Researcher: The starting design is a 65-residue minibinder against an FMN-binding domain-containing protein from Actinomycetes.

Target sequence: MTGTATGRVSSTPYGPVQVAVTMVKGRITGIRALRTPTDAARSRQIAAMAVPRLTREALDAQGAGIDAVSGASYTSQGYVQSLQSALDRAGARAH

Starting binder: SKEAEAFIRQMAREFIAGLRKRPGNPEARGLARALEEFLKTLSGNPEDVQLFKEFSNFYAEIMKS

A model of the two together, with the target as the first chain:
């Protein structure tokens, strides 16, 4: 599968998380955070720390089976859920 | 406390300076952004101290690479 798939929005107690995945020949080549928690200053601080690390982990793992970032459990969970849904959509399209 | 706040401000500024020496690293850019926002709301309360400990651990990991 080559192309971009957008994950479902994942709701967290601190706000929405949504990612899109770009794939080339079945490999993840990029992940873009389309939505992250922005309402509270603390939620923005946590997301700014966590999202780049989660992206690196997902690229290394080539999937959503990644570790949560310490201090960012809700953001990590939302990221993983949205990423998994994007990958599921990408896999359905590949057929 | 004012002592904890002052220490954290000093360390956060040093962390940001170090992270800025790695501009091609998205994790370093993200943590610097997080620390900049953190400085705007920092009061030295226990929640700030706990969050700073998490930032410090992350900083140490980035700087080892």
């Amino acid at each position: 599968m080559t192309g971009t798939a957008t994950g479902r929005v994942s709701s967290t107690p601190y706000g929405p998380v949504q990612v899109a995945v770009t794939m080339v020949k079945g490999r993840i080549t990029g992940i873009r955070a389309l939505r992250t928690p922005t309402d509270a200053a603390r939620s923005r601080q946590i997301a700014a720390m966590a999202v780049p690390r989660l992206t690196r982990e997902a690229l290394d793992a080539q999937g959503a089976g990644i570790d949560a970032v310490s201090g960012a459990s809700y953001t990590s969970q939302g990221y993983v859920q949205s990423l998994q849904s994007a990958l599921d959509r990408a896999g359905a399209r590949a057929h | 406390s004012k002592e904890a706040e002052a220490f954290i401000r000093q360390m956060a500024r040093e962390f940001i300076a170090g992270l800025r020496k790695r501009p091609g690293n998205p994790e370093a850019r993200g943590l610097a952004r997080a620390l900049e926002e953190f400085l705007k709301t920092l009061s030295g309360n226990p929640e700030d101290v706990q969050l700073f400990k998490e930032f410090s651990n992350f900083y140490a990991e980035i700087m080892k690479s």

How does the binder sit?

Modeller: Every structure and binding effect here is computed, not measured in an experiment. The binder's second and third helices lie against a helical stretch of the target. Binder L31, A34, F55 and F58 surround target M49, while binder T41 and E54 hydrogen-bond to target Q45 and S70. Binder acids form salt bridges with target arginines: E27 with R53 and R56, E37 with R44, D48 with R42, and E61 with R53.

Researcher: Do E27K, G30E and F55M together make it a better binder?

Modeller: No, a far worse one in the prediction, with no reliable placement. E27K puts a positive charge where the binder paired with target R53 and R56, G30E adds an acid near target A48, M49 and P52, and F55M removes a ring from target M49. Any of them could contribute.

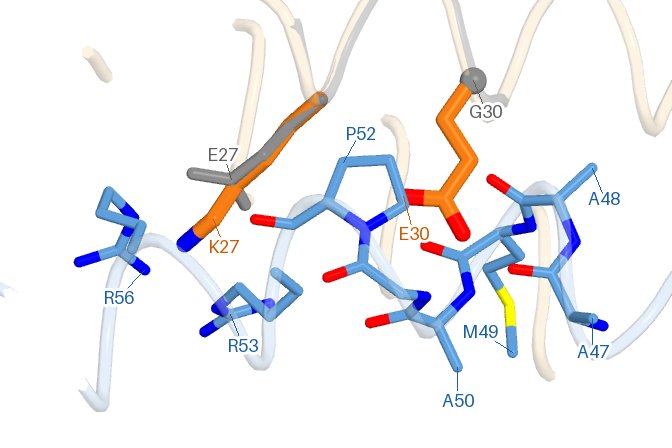
E27K and G30E are overlaid on the earlier pose near target M49, P52, R53 and R56, with old side chains gray, new ones orange and target residues blue. These views use one predicted model apiece and draw its polar contacts as dashes; some don't hold up in repeat predictions, and the text doesn't count them.

Researcher: My colleague thinks the A32E variant binds more poorly than the baseline, our best design so far. Is that true?

Modeller: No, it is predicted to bind more strongly, and becomes the baseline. Neither alanine nor glutamate at this second-helix position keeps in touch with the target, so contacts don't explain the gain.

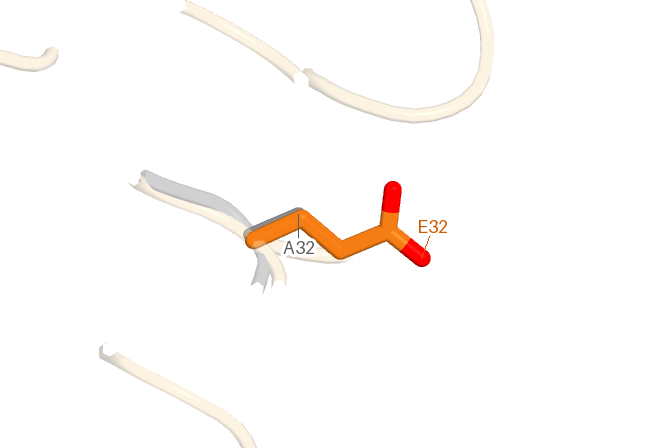
A32E is shown with no target residue near enough to draw.

Researcher: Does E54M with F55Y reduce binding?

Modeller: Yes, predicted binding falls sharply. In the third helix, binder residue 54 trades its hydrogen bond to target S70 and contact with G71 for target M49. Binder Y55 leaves M49 and hydrogen-bonds to target Q45, which loses its bond to binder T41. Disturbing these polar partnerships may outweigh the new packing.

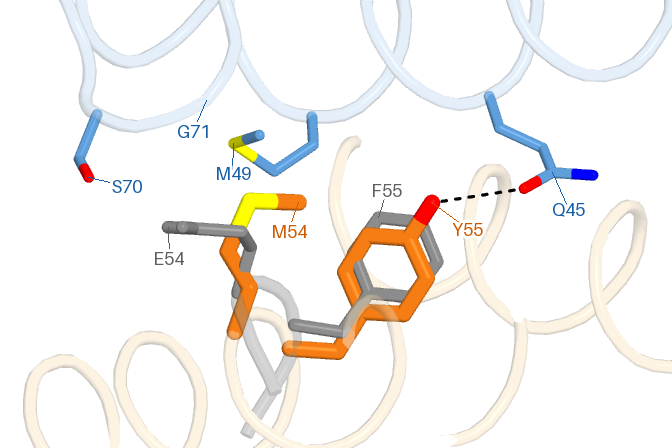
E54M and F55Y appear with target Q45, M49, S70 and G71.

Researcher: True or false: F58A would cost some binding.

Modeller: True, the modelled loss is large. The third-helix ring rests against target M49, R53 and V69, whereas alanine only grazes R53. Binder E27 and E61 also lose their salt bridges to that arginine, suggesting the ring helps position it in this design.

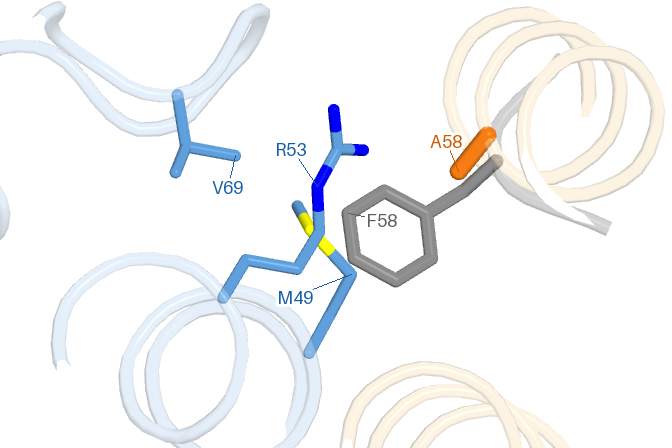
F58A appears with target M49, R53 and V69.

Researcher: Do A34E and L51K improve the binder?

Modeller: No, it is predicted to be far worse, without a dependable bound arrangement. Binder A34 fits against target Q45, and binder L51 against target R42 and I46. Glutamate may crowd the first spot, and lysine may be repelled at the second.

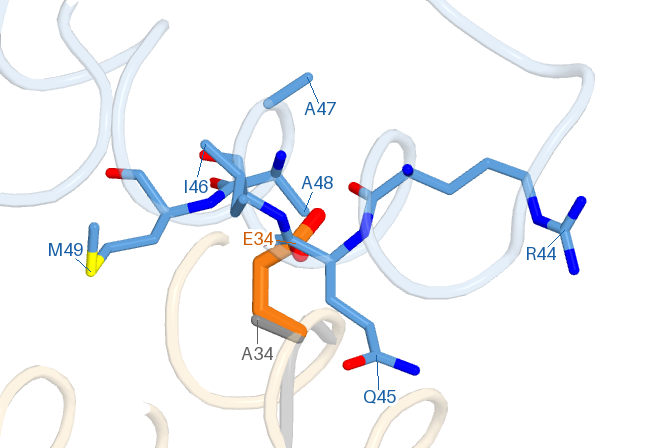
A34E is overlaid on the earlier pose near target R44, Q45, A48 and M49.

Researcher: My colleague expects N45R with A60S to bind more poorly than the baseline. Your opinion?

Modeller: Computed binding is stronger, so both mutations join A32E in the baseline. Binder loop residue N45 brushes target R42, while its replacement has no lasting contact. Binder position 60, in the third helix, has none before or after. The cause is unclear.

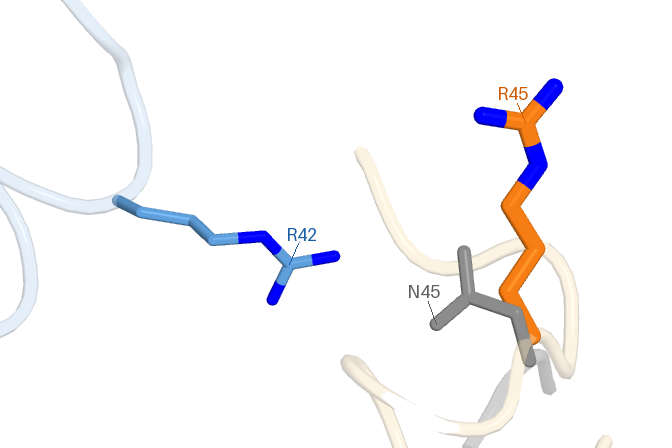
N45R appears with target R42.

Researcher: Does F58A reduce binding on this new baseline?

Modeller: Yes, the prediction is weaker. Alanine reaches target M49 but gives up the ring's contacts with target R53 and V69, probably leaving that surface less well covered.

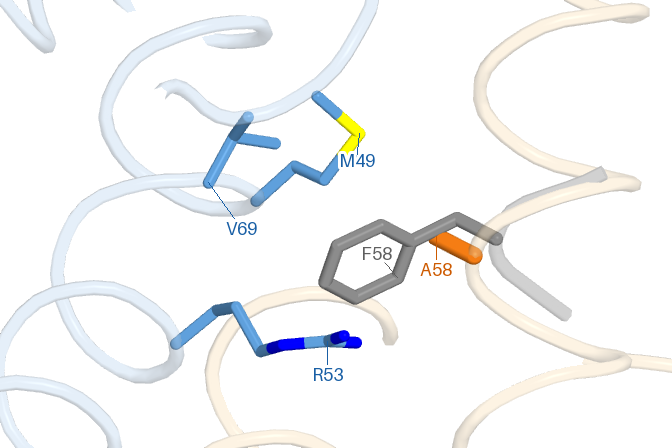
F58A is shown beside target M49, R53 and V69.

Researcher: True or false: E47L would cost binding.

Modeller: True, much of the predicted binding goes, and the binder's position becomes uncertain. Its loop residue E47 lies against target R42. Leucine removes a negative charge beside that arginine, which may matter in this sequence.

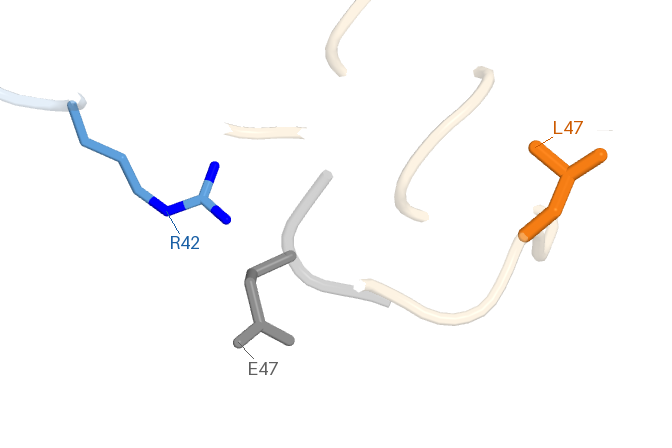
E47L is overlaid on the earlier pose near target R42.

Researcher: Does F55T make a better binder?

Modeller: No, a far worse one is predicted, with no convincing complex. Binder F55 touches target Q45 and M49. Methionine packs well against aromatic rings, and small, polar threonine probably cannot fill that space.

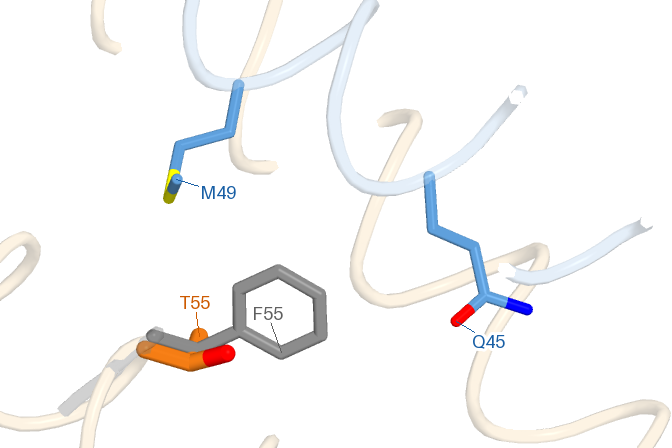
F55T is overlaid on the earlier pose near target Q45 and M49.

Researcher: Is my colleague right that E61H binds more poorly than the baseline?

Modeller: Yes, far more poorly as modelled, and no trustworthy pose emerges. Binder E61, in the third helix, pairs with target R53. Histidine is mostly neutral and unlikely to replace that salt bridge.

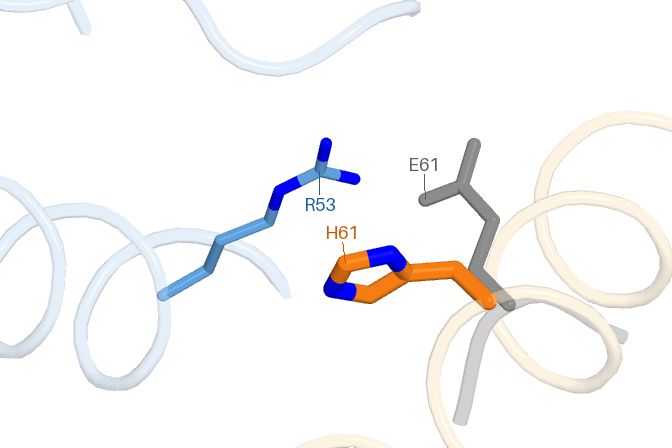
E61H appears with target R53.

Researcher: Does L51K alone reduce binding?

Modeller: Yes, predicted binding drops steeply even without A34E, and the placement is unreliable. The binder's third-helix leucine nestles against target R42 and I46. Lysine would bring positive charge beside an arginine and a hydrophobic side chain, probably suiting neither.

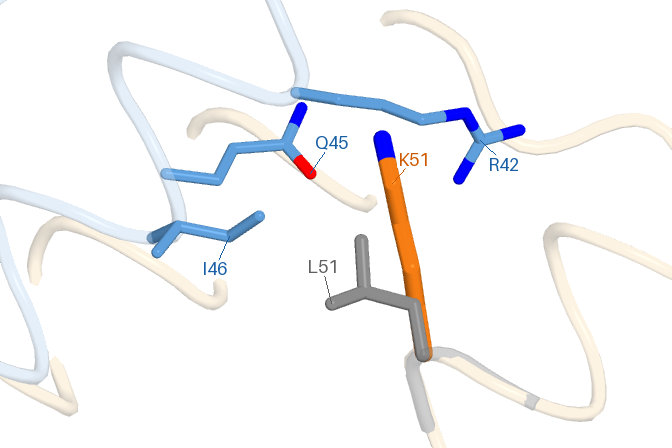
L51K is overlaid on the earlier pose near target R42, Q45 and I46.

Researcher: True or false: reverting with R45N while adding Q50D would cost binding.

Modeller: True, the computed loss is large. Binder N45 again skims target R42, and binder position 50, in the third helix, has no stable contact either way. Binder E47 gains a salt bridge to R42, while binder F58 loses target V69. These shifts hardly explain such a drop.

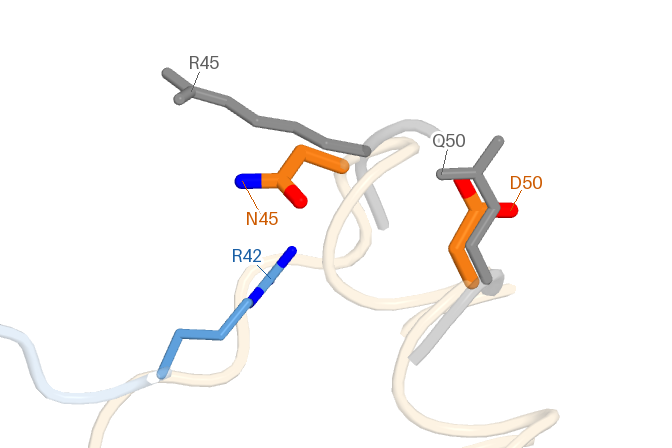
R45N and Q50D appear with target R42.

Researcher: Does E27K by itself improve the binder?

Modeller: No, it is predicted to be far worse, with no settled position. Binder E27, in the second helix, touches target P52 and bridges target R53 and R56. Reversing its charge likely turns attraction into repulsion.

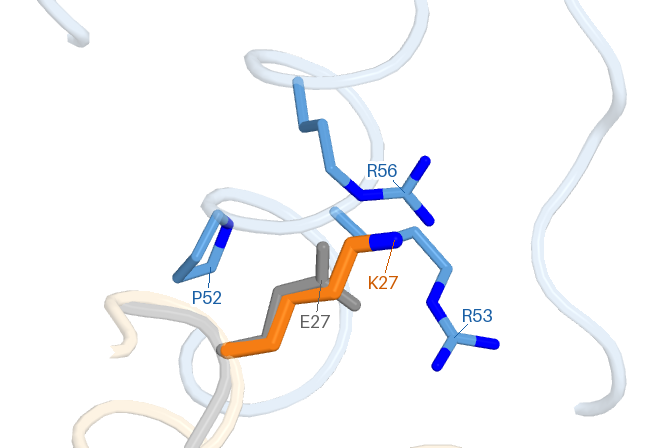
E27K is overlaid on the earlier pose near target P52, R53 and R56.

Researcher: My colleague thinks E47L, Q50D and F58A together bind more poorly than the baseline. Do you agree?

Modeller: No, this design is predicted to bind more strongly, and all three enter the baseline. Binder L47 lets go of target R42, binder D50 has no persistent contact, and binder A58 keeps only target M49. Binder E54 gains packing against target S70, while binder E61 loses its bridge to target R53.

E47L and F58A each hurt alone, and Q50D was part of a losing pair, so their effects appear to depend on one another. The contacts don't show how.

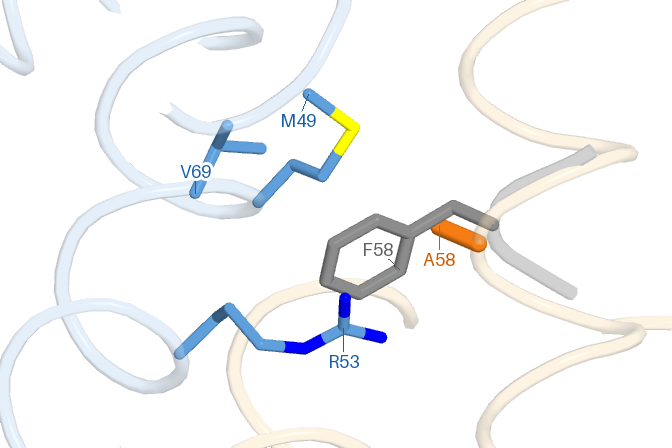
F58A is shown with target M49, R53 and V69.

Researcher: Do L31I and L51I reduce binding?

Modeller: Yes, greatly in the prediction, leaving no credible pose. Binder L31 meets target M49, and binder L51 meets target I46. Isoleucine is similarly hydrophobic but branches nearer the backbone, so shape may matter at one or both positions.

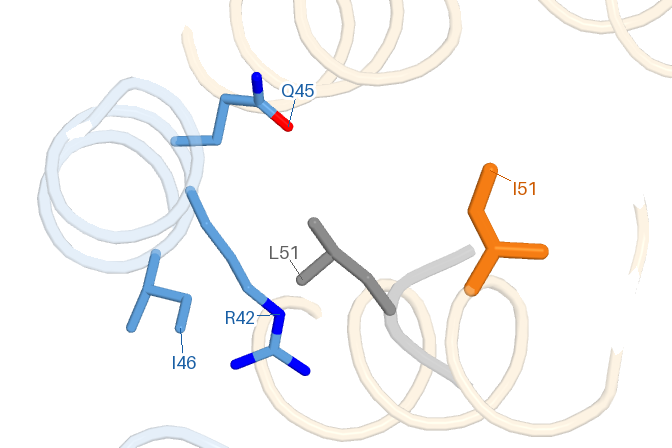
L51I is overlaid on the earlier pose near target R42, Q45 and I46.

Researcher: True or false: G30Y, E37L and T41V would cost binding.

Modeller: True, a heavy loss is predicted, and the binder cannot be placed reliably. Along its second helix, E37L removes the salt bridge to target R44, T41V removes the hydroxyl at a hydrogen bond with target Q45, and G30Y adds bulk near target A48, M49 and P52. Their shares cannot be separated.

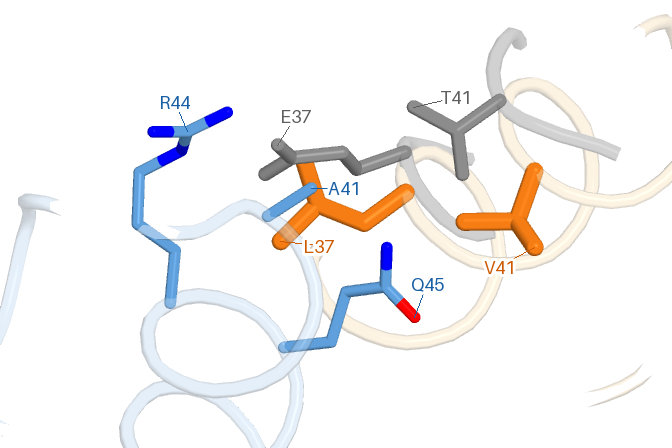
E37L and T41V are overlaid on the earlier pose near target A41, R44 and Q45.

Researcher: Which design comes out best?

Modeller: The one carrying A32E, N45R, E47L, Q50D, F58A and A60S. It is predicted to bind far better than the start, with a confidently modelled interface.

Final binder: SKEAEAFIRQMAREFIAGLRKRPGNPEARGLERALEEFLKTLSGRPLDVDLFKEFSNAYSEIMKS

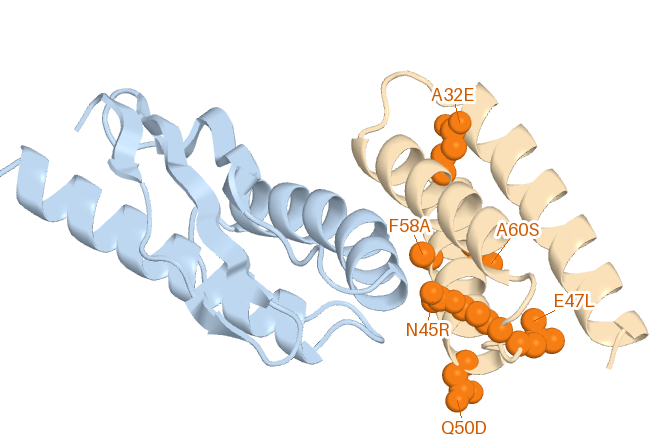
The final complex shows the target in pale blue, the binder in pale orange and side chains changed from the start as orange spheres.

Researcher: What does this target want from a binder?

Modeller: The predictions favor hydrophobic packing flanked by acids. Binder L31 and aromatic F55 cover target M49, and binder L51 covers target I46. Binder E27 pairs with target R53 and R56, E37 with R44, and D48 with R42. Binder A34, F38 and hydrogen-bonding T41 meet target Q45, while binder E54 bonds to target S70.

Single mutations argue against lysine at binder positions 27 and 51, threonine at 55 and histidine at 61. Evidence against enlarging binder G30 or A34, swapping the interface leucines for isoleucine, or making binder positions 37, 41 and 54 nonpolar comes only from combinations. The predictions also favor some changes outside the direct contacts, and favor binder L47 and A58 together with D50, though neither alone.